Side-chain changes in a minibinder against a RelE/ParE family toxin

The target is a Campylobacterota RelE/ParE family toxin from a type II toxin-antitoxin system, or possibly one domain of it: MYRVKYHKQVVKFLQKQDKNVVLKIINFFDEIKIDLDFSNYDVKQLKGFKNKYRLKISKYRIIFNIENDELLIEVIKAGSRGDIYK

The starting binder has 92 residues: MALIKIRKKVDEDTASFLFKFSIINGQDVELDGNTLIVRSSPEKLSEIVKKLKSKKERKKWSEKKGITEKFLDEAEEIYEELKKEAEEREKQ

Folding the sequences together gives this model.
């Protein structure tokens, strides 16, 4: 089972969202930390990276890393489509 | 009022619930594995403890999927401890 770490920018983002959005995002990571199974979710691997992924939920995108050597999922960045790549 | 940084190690299921609960209730919180890091004040922590003791508020939470009275009891205990620690640090 993987340890999940949320970066400060992600925490600040979550604090601004509806309760339902917060629960969906955190529940996703609580699910995948067990078996890394995101086949039922809109997840894509970022081009040029072996361990970086983007989750799409509603109008939001969440960027996260999977560090297999450390058994770690880092949730790095969250935002809307236009804001996520700034 | 200065915010006090408090670290609390809890079991994994409690840590995940406390993180969700804390975020939704507007707390400045971080989660690193099983360690919850809370930046708060005695006044803010008292508000959260009051909510956790309210049957009306607990009913609202228990209607949400995956939230049990056991989790709410654990959250109350942890937030009581955080409140006490914050009060002690403020006296120093």
């Amino acid at each position: 089972m993987y340890r999940v770490k949320y970066h400060k920018q992600v925490v600040k983002f979550l604090q601004k969202q509806d309760k339902n959005v917060v629960l969906k995002i955190i529940n996703f990571f609580d699910e995948i930390k067990i078996d890394l199974d995101f086949s039922n979710y809109d997840v894509k691997q970022l081009k040029g990276f072996k361990n970086k992924y983007r989750l799409k939920i509603s109008k939001y995108r969440i960027i996260f890393n999977i560090e297999n050597d450390e058994l770690l999922i880092e949730v790095i960045k969250a935002g809307s489509r236009g804001d996520i790549y700034k | 009022m200065a915010l006090i940084k408090i670290r609390k190690k809890v079991d994994e299921d409690t840590a995940s619930f406390l993180f969700k609960f804390s975020i939704i209730n507007g707390q400045d919180v971080e989660l690193d594995g099983n360690t919850l890091i809370v930046r708060s004040s005695p006044e803010k922590l008292s508000e959260i403890v009051k909510k956790l003791k309210s049957k009306k508020e607990r009913k609202k939470w228990s209607e949400k999927k995956g939230i049990t009275e056991k989790f709410l009891d654990e959250a109350e205990e942890i937030y009581e401890e955080l409140k006490k620690e914050a009060e002690e640090r403020e006296k120093q």

The site combines a hydrophobic helical face with a strand running from target R3 to Y6. The binder's first helix lays F19, I23 and I24 across target Y6, V11, L14, V22, L23 and I26. Alongside, binder E12 pairs with target K33, binder S16 and K20 engage target D30, and binder D32 pairs with target R3. All structures and binding changes here are computational predictions, with nothing measured at the bench. Each round starts from the best design so far, the template.

Round 1 tries D32Y, which is expected to hurt. The aspartate, on the binder's second strand, forms a salt bridge with target R3 that a neutral tyrosine cannot make. That may be the cause, but the variant cannot be placed reliably on the target, so its contacts are unknown. D32 stays.

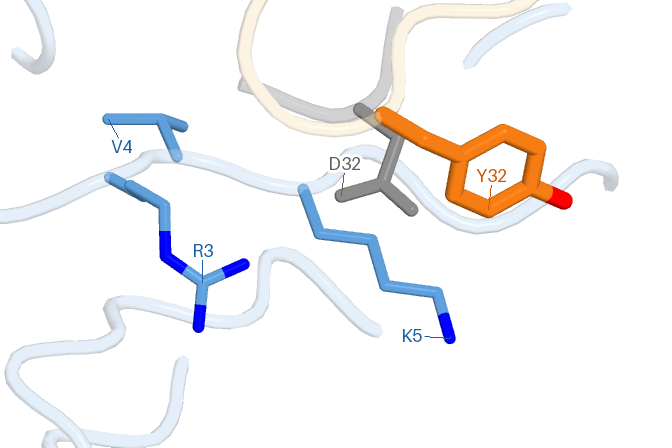
D32Y beside target R3, V4 and K5, with the old side chain gray, the new one orange and target residues blue. Only one of the repeated predictions is pictured each time, with dashes for its possible hydrogen bonds; the text counts only contacts that most of the models share.

Round 2 makes I23V+L31R, and the modelled interaction gets much stronger. In the first helix, I23 lies against target V11, L14, Q15 and V22, while the smaller valine keeps only L14. On the second strand, L31 merely grazes the target, whereas R31 rests on target Y6, forms a backbone hydrogen bond with it and makes a salt bridge with target D30, despite the nearby positive charge of target K33. Binder D32 also settles against target K5. The arginine looks the likelier contributor, though this round cannot separate the two. Both enter the template.

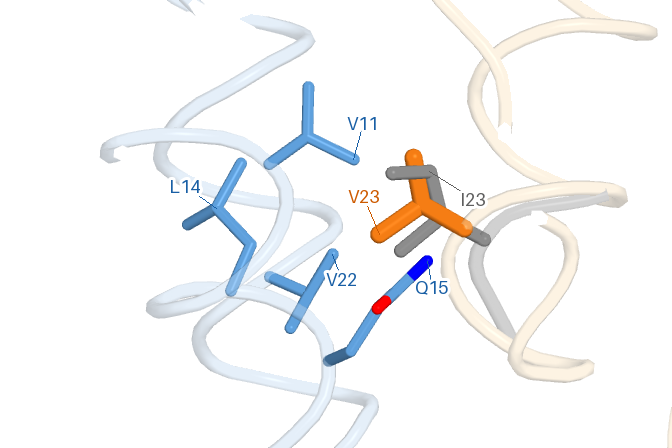
I23V among target V11, L14, Q15 and V22.

In round 3, K60F is expected to help a great deal. The lysine, in the third helix, has no lasting contact, but phenylalanine lies against target K19 and L23. Binder I24 now reaches target V22, and binder W61 reaches target L23. The ring probably extends the hydrophobic interface, since even a lysine offers a stretch of hydrocarbon to lean on. F60 is carried forward.

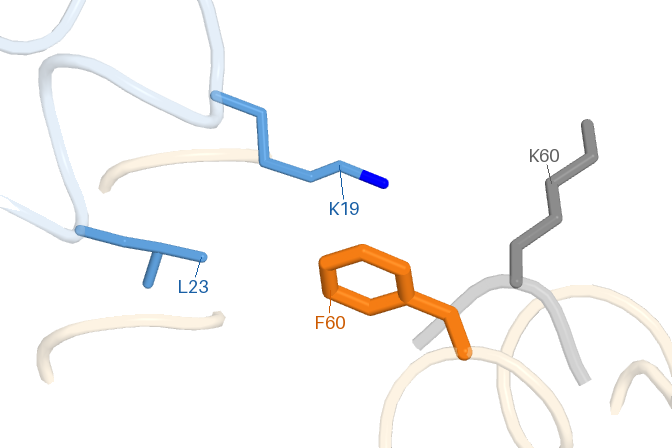
K60F with target K19 and L23, the old binder superimposed on the new pose.

With V23G+R31F in round 4, the modelled interaction gets much weaker, and the template stands. No dependable pose emerges. Glycine removes the side chain that touches target L14 and may loosen the first helix, while phenylalanine cannot pair with target D30; either could be responsible.

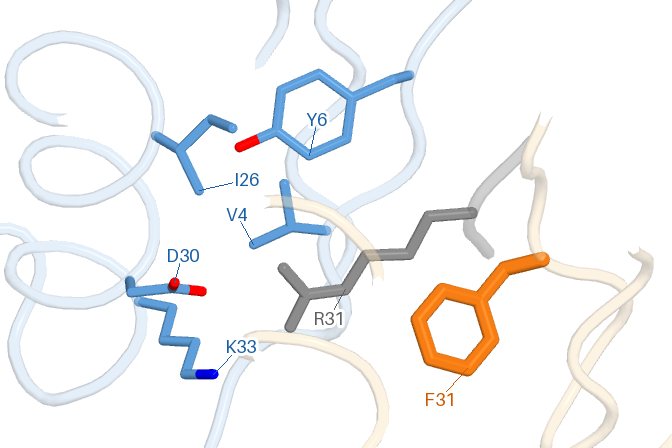
R31F with target V4, Y6, I26, D30 and K33, the variant superimposed on the earlier design's pose.

Round 5, E30Q, leaves the predicted interaction about the same. The glutamate on the binder's second strand forms a salt bridge with target K8, which glutamine only brushes. That ion pair seems to add little, perhaps because water competes well for it. The template keeps E30.

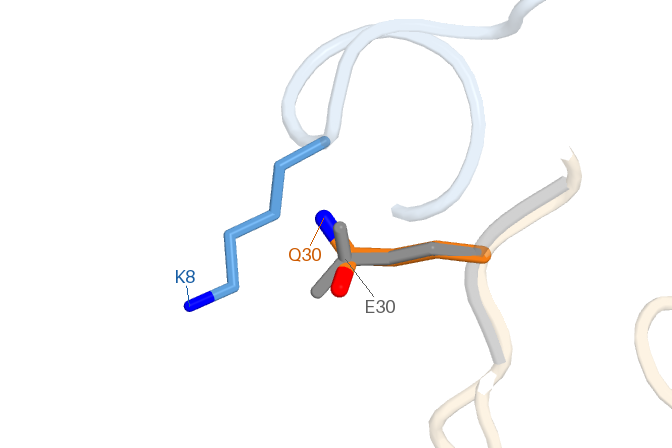
E30Q next to target K8.

Round 6 brings E12I, and the modelled interaction weakens. Isoleucine gives up this first-helix position's salt bridge with target K33 and hardly reaches that residue, while binder F60 loses target L23. Removing the negative charge near target D30 apparently does not compensate, so E12 stays.

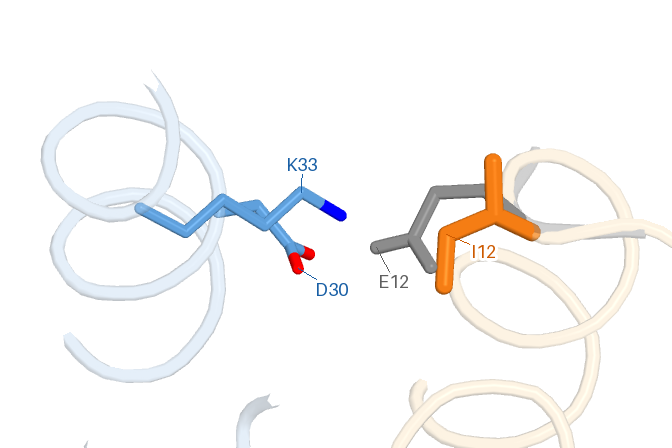
E12I near target D30 and K33.

In round 7, R31F alone is expected to hurt badly. Phenylalanine holds no stable contact, so the backbone bond and packing with target Y6 disappear along with the bridge to target D30. Binder E12 and D32 also lose their bridges to target K33 and R3, although binder K20 gains one to target D30. R31, which is retained, appears to position this whole side of the binder. This change could account for round 4 by itself, leaving the effect of V23G unresolved.

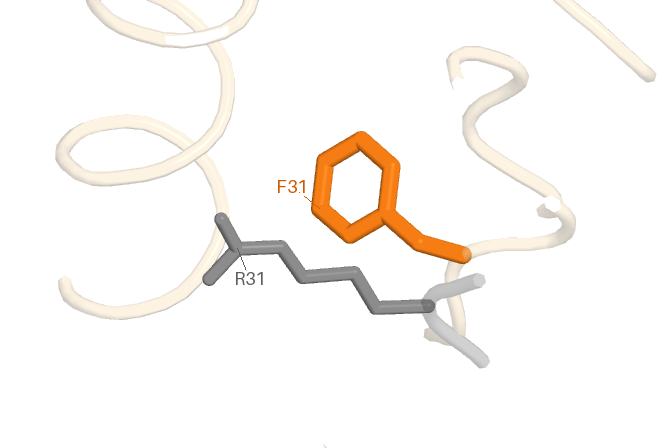
R31F, with the old binder superimposed on the new pose.

Round 8 combines E12D+P42A+K65Q, and the modelled interaction gets stronger. The shorter D12 keeps the bridge to target K33, touches target M1 and no longer sits close to the like charge of target D30. In the third helix, K65 only skims target L23, whereas Q65 lies against it and hydrogen-bonds to target N27. Position 42, in the second helix, has no persistent contact either way. Binder K20 also regains its bridge to target D30. Less repulsion and the new hydrogen bond are both plausible reasons, but neither is isolated. All three changes join the template.

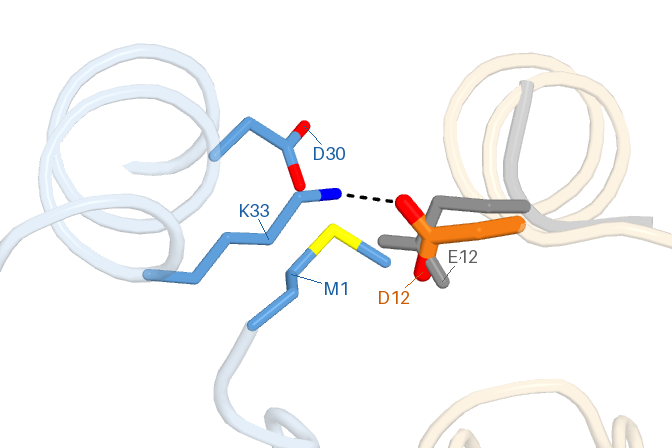
E12D with target M1, D30 and K33.

D32G, in round 9, makes the modelled interaction much weaker and is dropped. The bridge to target R3 and the packing against target K5 give way to glancing contact with target V4 and K5. As tyrosine also fares poorly here, the charge probably matters, and glycine may additionally make the strand too flexible.

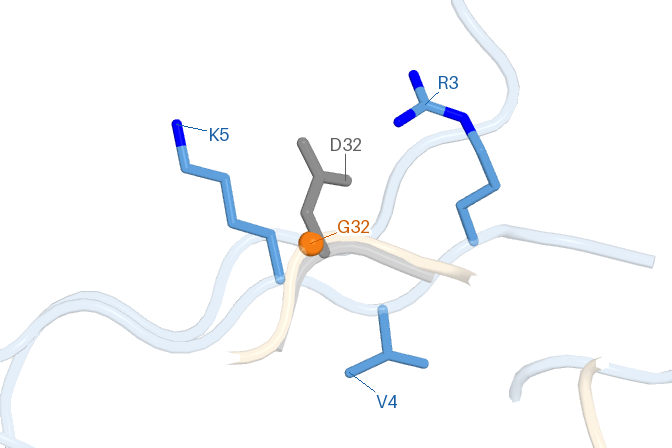
D32G beside target R3, V4 and K5.

Round 10 tries I24F+R31W, which is expected to hurt severely. In the template, I24 fits against target K19, V22 and L23, and R31 holds target Y6 and D30. The variant's placement is too uncertain to read contacts from. Another aromatic replacing R31 is the natural suspect after round 7, though crowding at binder position 24 may contribute. Neither change is kept.

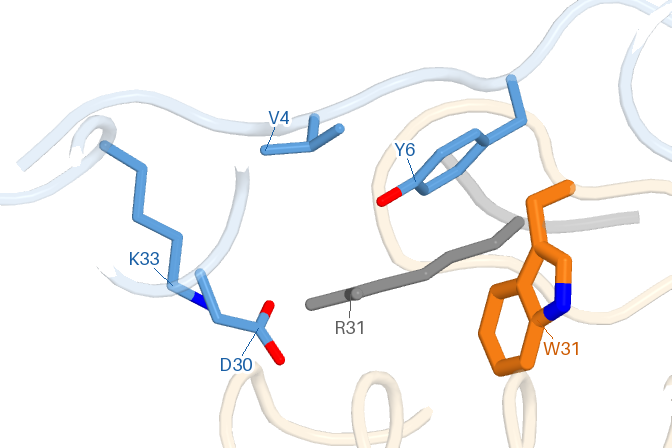
R31W with target V4, Y6, D30 and K33.

In round 11, I24V+G26H makes no appreciable difference to the prediction. Valine preserves the contacts with target K19, V22 and L23. In the loop after the first helix, H26 hydrogen-bonds to the backbone of target Q15, which glycine scarcely meets. Binder V23 gains target I26, but binder K20 loses its bridge to target D30. The gains and losses may cancel, and the template is unchanged.

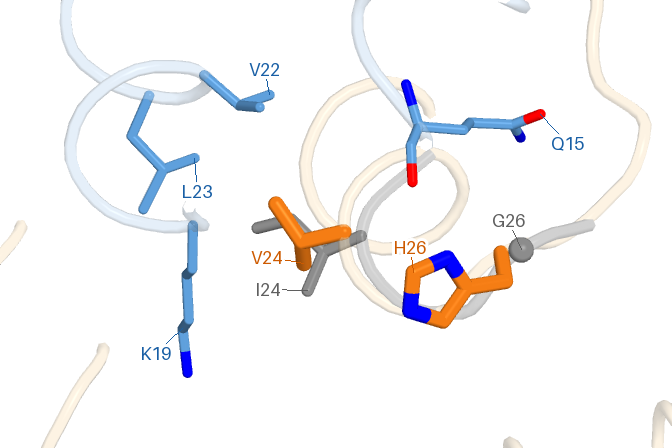
I24V+G26H with target Q15, K19, V22 and L23.

Round 12 makes K20R+V23I, and the modelled interaction gets weaker. Arginine keeps the lysine's packing against target L23 and I26 and its hydrogen bond to target N27, but misses the bridge to target D30 despite having the same charge. Isoleucine adds target V22 to the valine's contacts with target L14 and Q15. The lost bridge or a tighter fit under the first helix could explain the result. K20 and V23 remain.

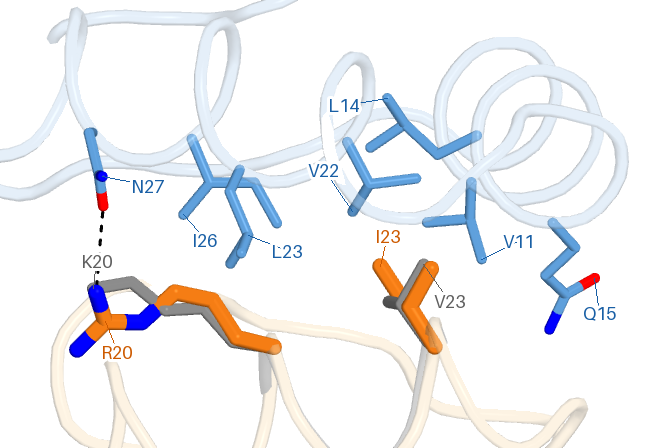
K20R+V23I with target V11, L14, Q15, V22, L23, I26 and N27.

D12I+D28Y, in round 13, is expected to hurt considerably. In the loop, Y28 lies against target V11 and Q15, where the aspartate only grazes Q15. However, I12 loses the bridge to target K33 and most of the contact with target M1. Binder K20's bridge to target D30 and binder Q27's backbone hydrogen bond to target Q15 also vanish. The loss of the acid echoes round 6, though the tyrosine may also disturb the loop. Both are discarded.

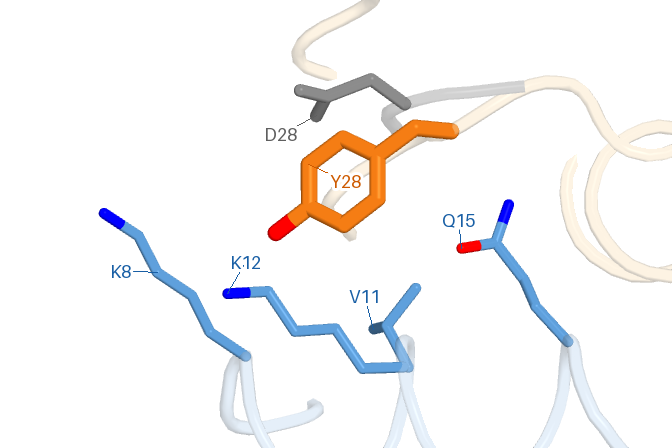
D28Y with target K8, V11, K12 and Q15.

With K20V+G33D in round 14, the modelled interaction weakens sharply. Valine still touches target L23 and I26 but cannot make the polar links to target N27 and D30. Just past the second strand, G33's backbone hydrogen bond with target V4 is replaced by D33 resting against target R3. Binder R31 loses its backbone bond with target Y6, and binder D12 and I24 lose target M1 and L23, respectively. Helix and strand both seem affected, so the blame cannot be assigned. The template stands.

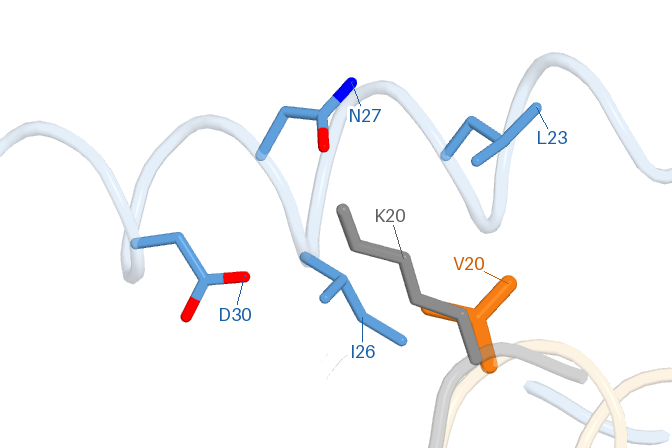
K20V with target L23, I26, N27 and D30.

Round 15 introduces V23W, which is expected to hurt greatly. Valine sits against target L14 and Q15, and with tryptophan the binder finds no convincing pose. The indole is probably too large for the space between the helices, so V23 stays.

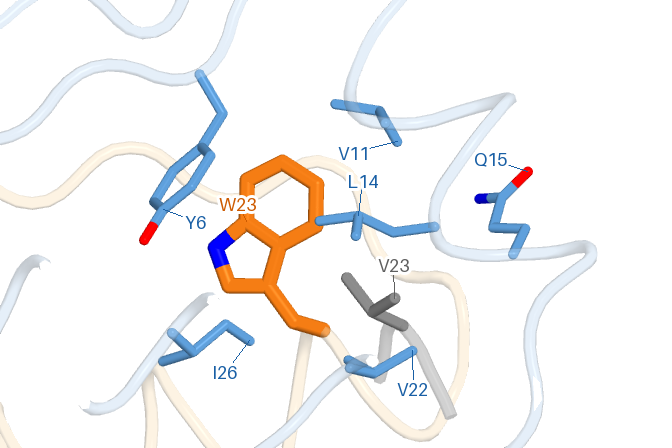
V23W among target Y6, V11, L14, Q15, V22 and I26.

In round 16, V38P makes the modelled interaction far weaker and is not adopted. Neither residue at this third-strand position consistently touches the target, and the loss of binder Q65's hydrogen bond to target N27 hardly explains so large an effect. Proline lacks an amide hydrogen and may distort the binder's own sheet.

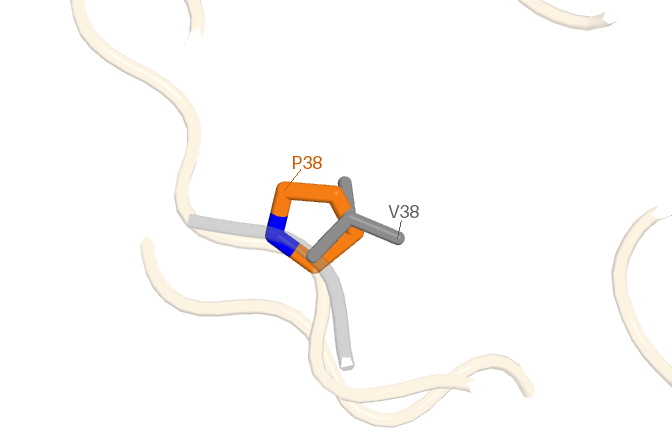
A close-up of V38P in the binder.

The best design is the round 8 template, I23V+L31R+K60F+E12D+P42A+K65Q, with a confidently modelled interface and a predicted interaction far stronger than at the start: MALIKIRKKVDDDTASFLFKFSVINGQDVERDGNTLIVRSSAEKLSEIVKKLKSKKERKFWSEKQGITEKFLDEAEEIYEELKKEAEEREKQ

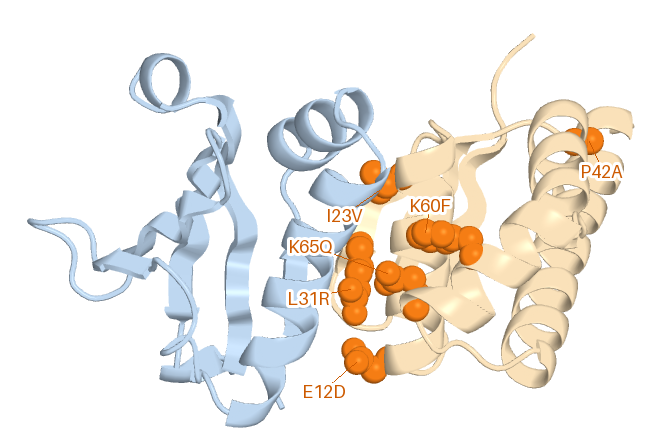
The whole final complex, with the target pale blue, the binder pale orange and side chains that differ from the start as orange spheres.

Against this target, the predictions favor hydrophobic cover for the helical face: F19, a compact V23 and an aliphatic isoleucine or valine at 24 from the binder's first helix, with F60 and W61 over target L23. They also favor backbone pairing of binder R31 and G33 with target Y6 and V4. Around these, the preferred design matches charges, with an acid at binder position 12 for target K33, binder K20 and R31 for target D30, and binder D32 for target R3. Binder Q65 adds a hydrogen bond to target N27, while the bridge to target K8 looks dispensable. The predictions argue against aromatics at binder position 31, removing the acids at 12 or 32, a bulky ring at 23, and proline in the supporting strand at 38.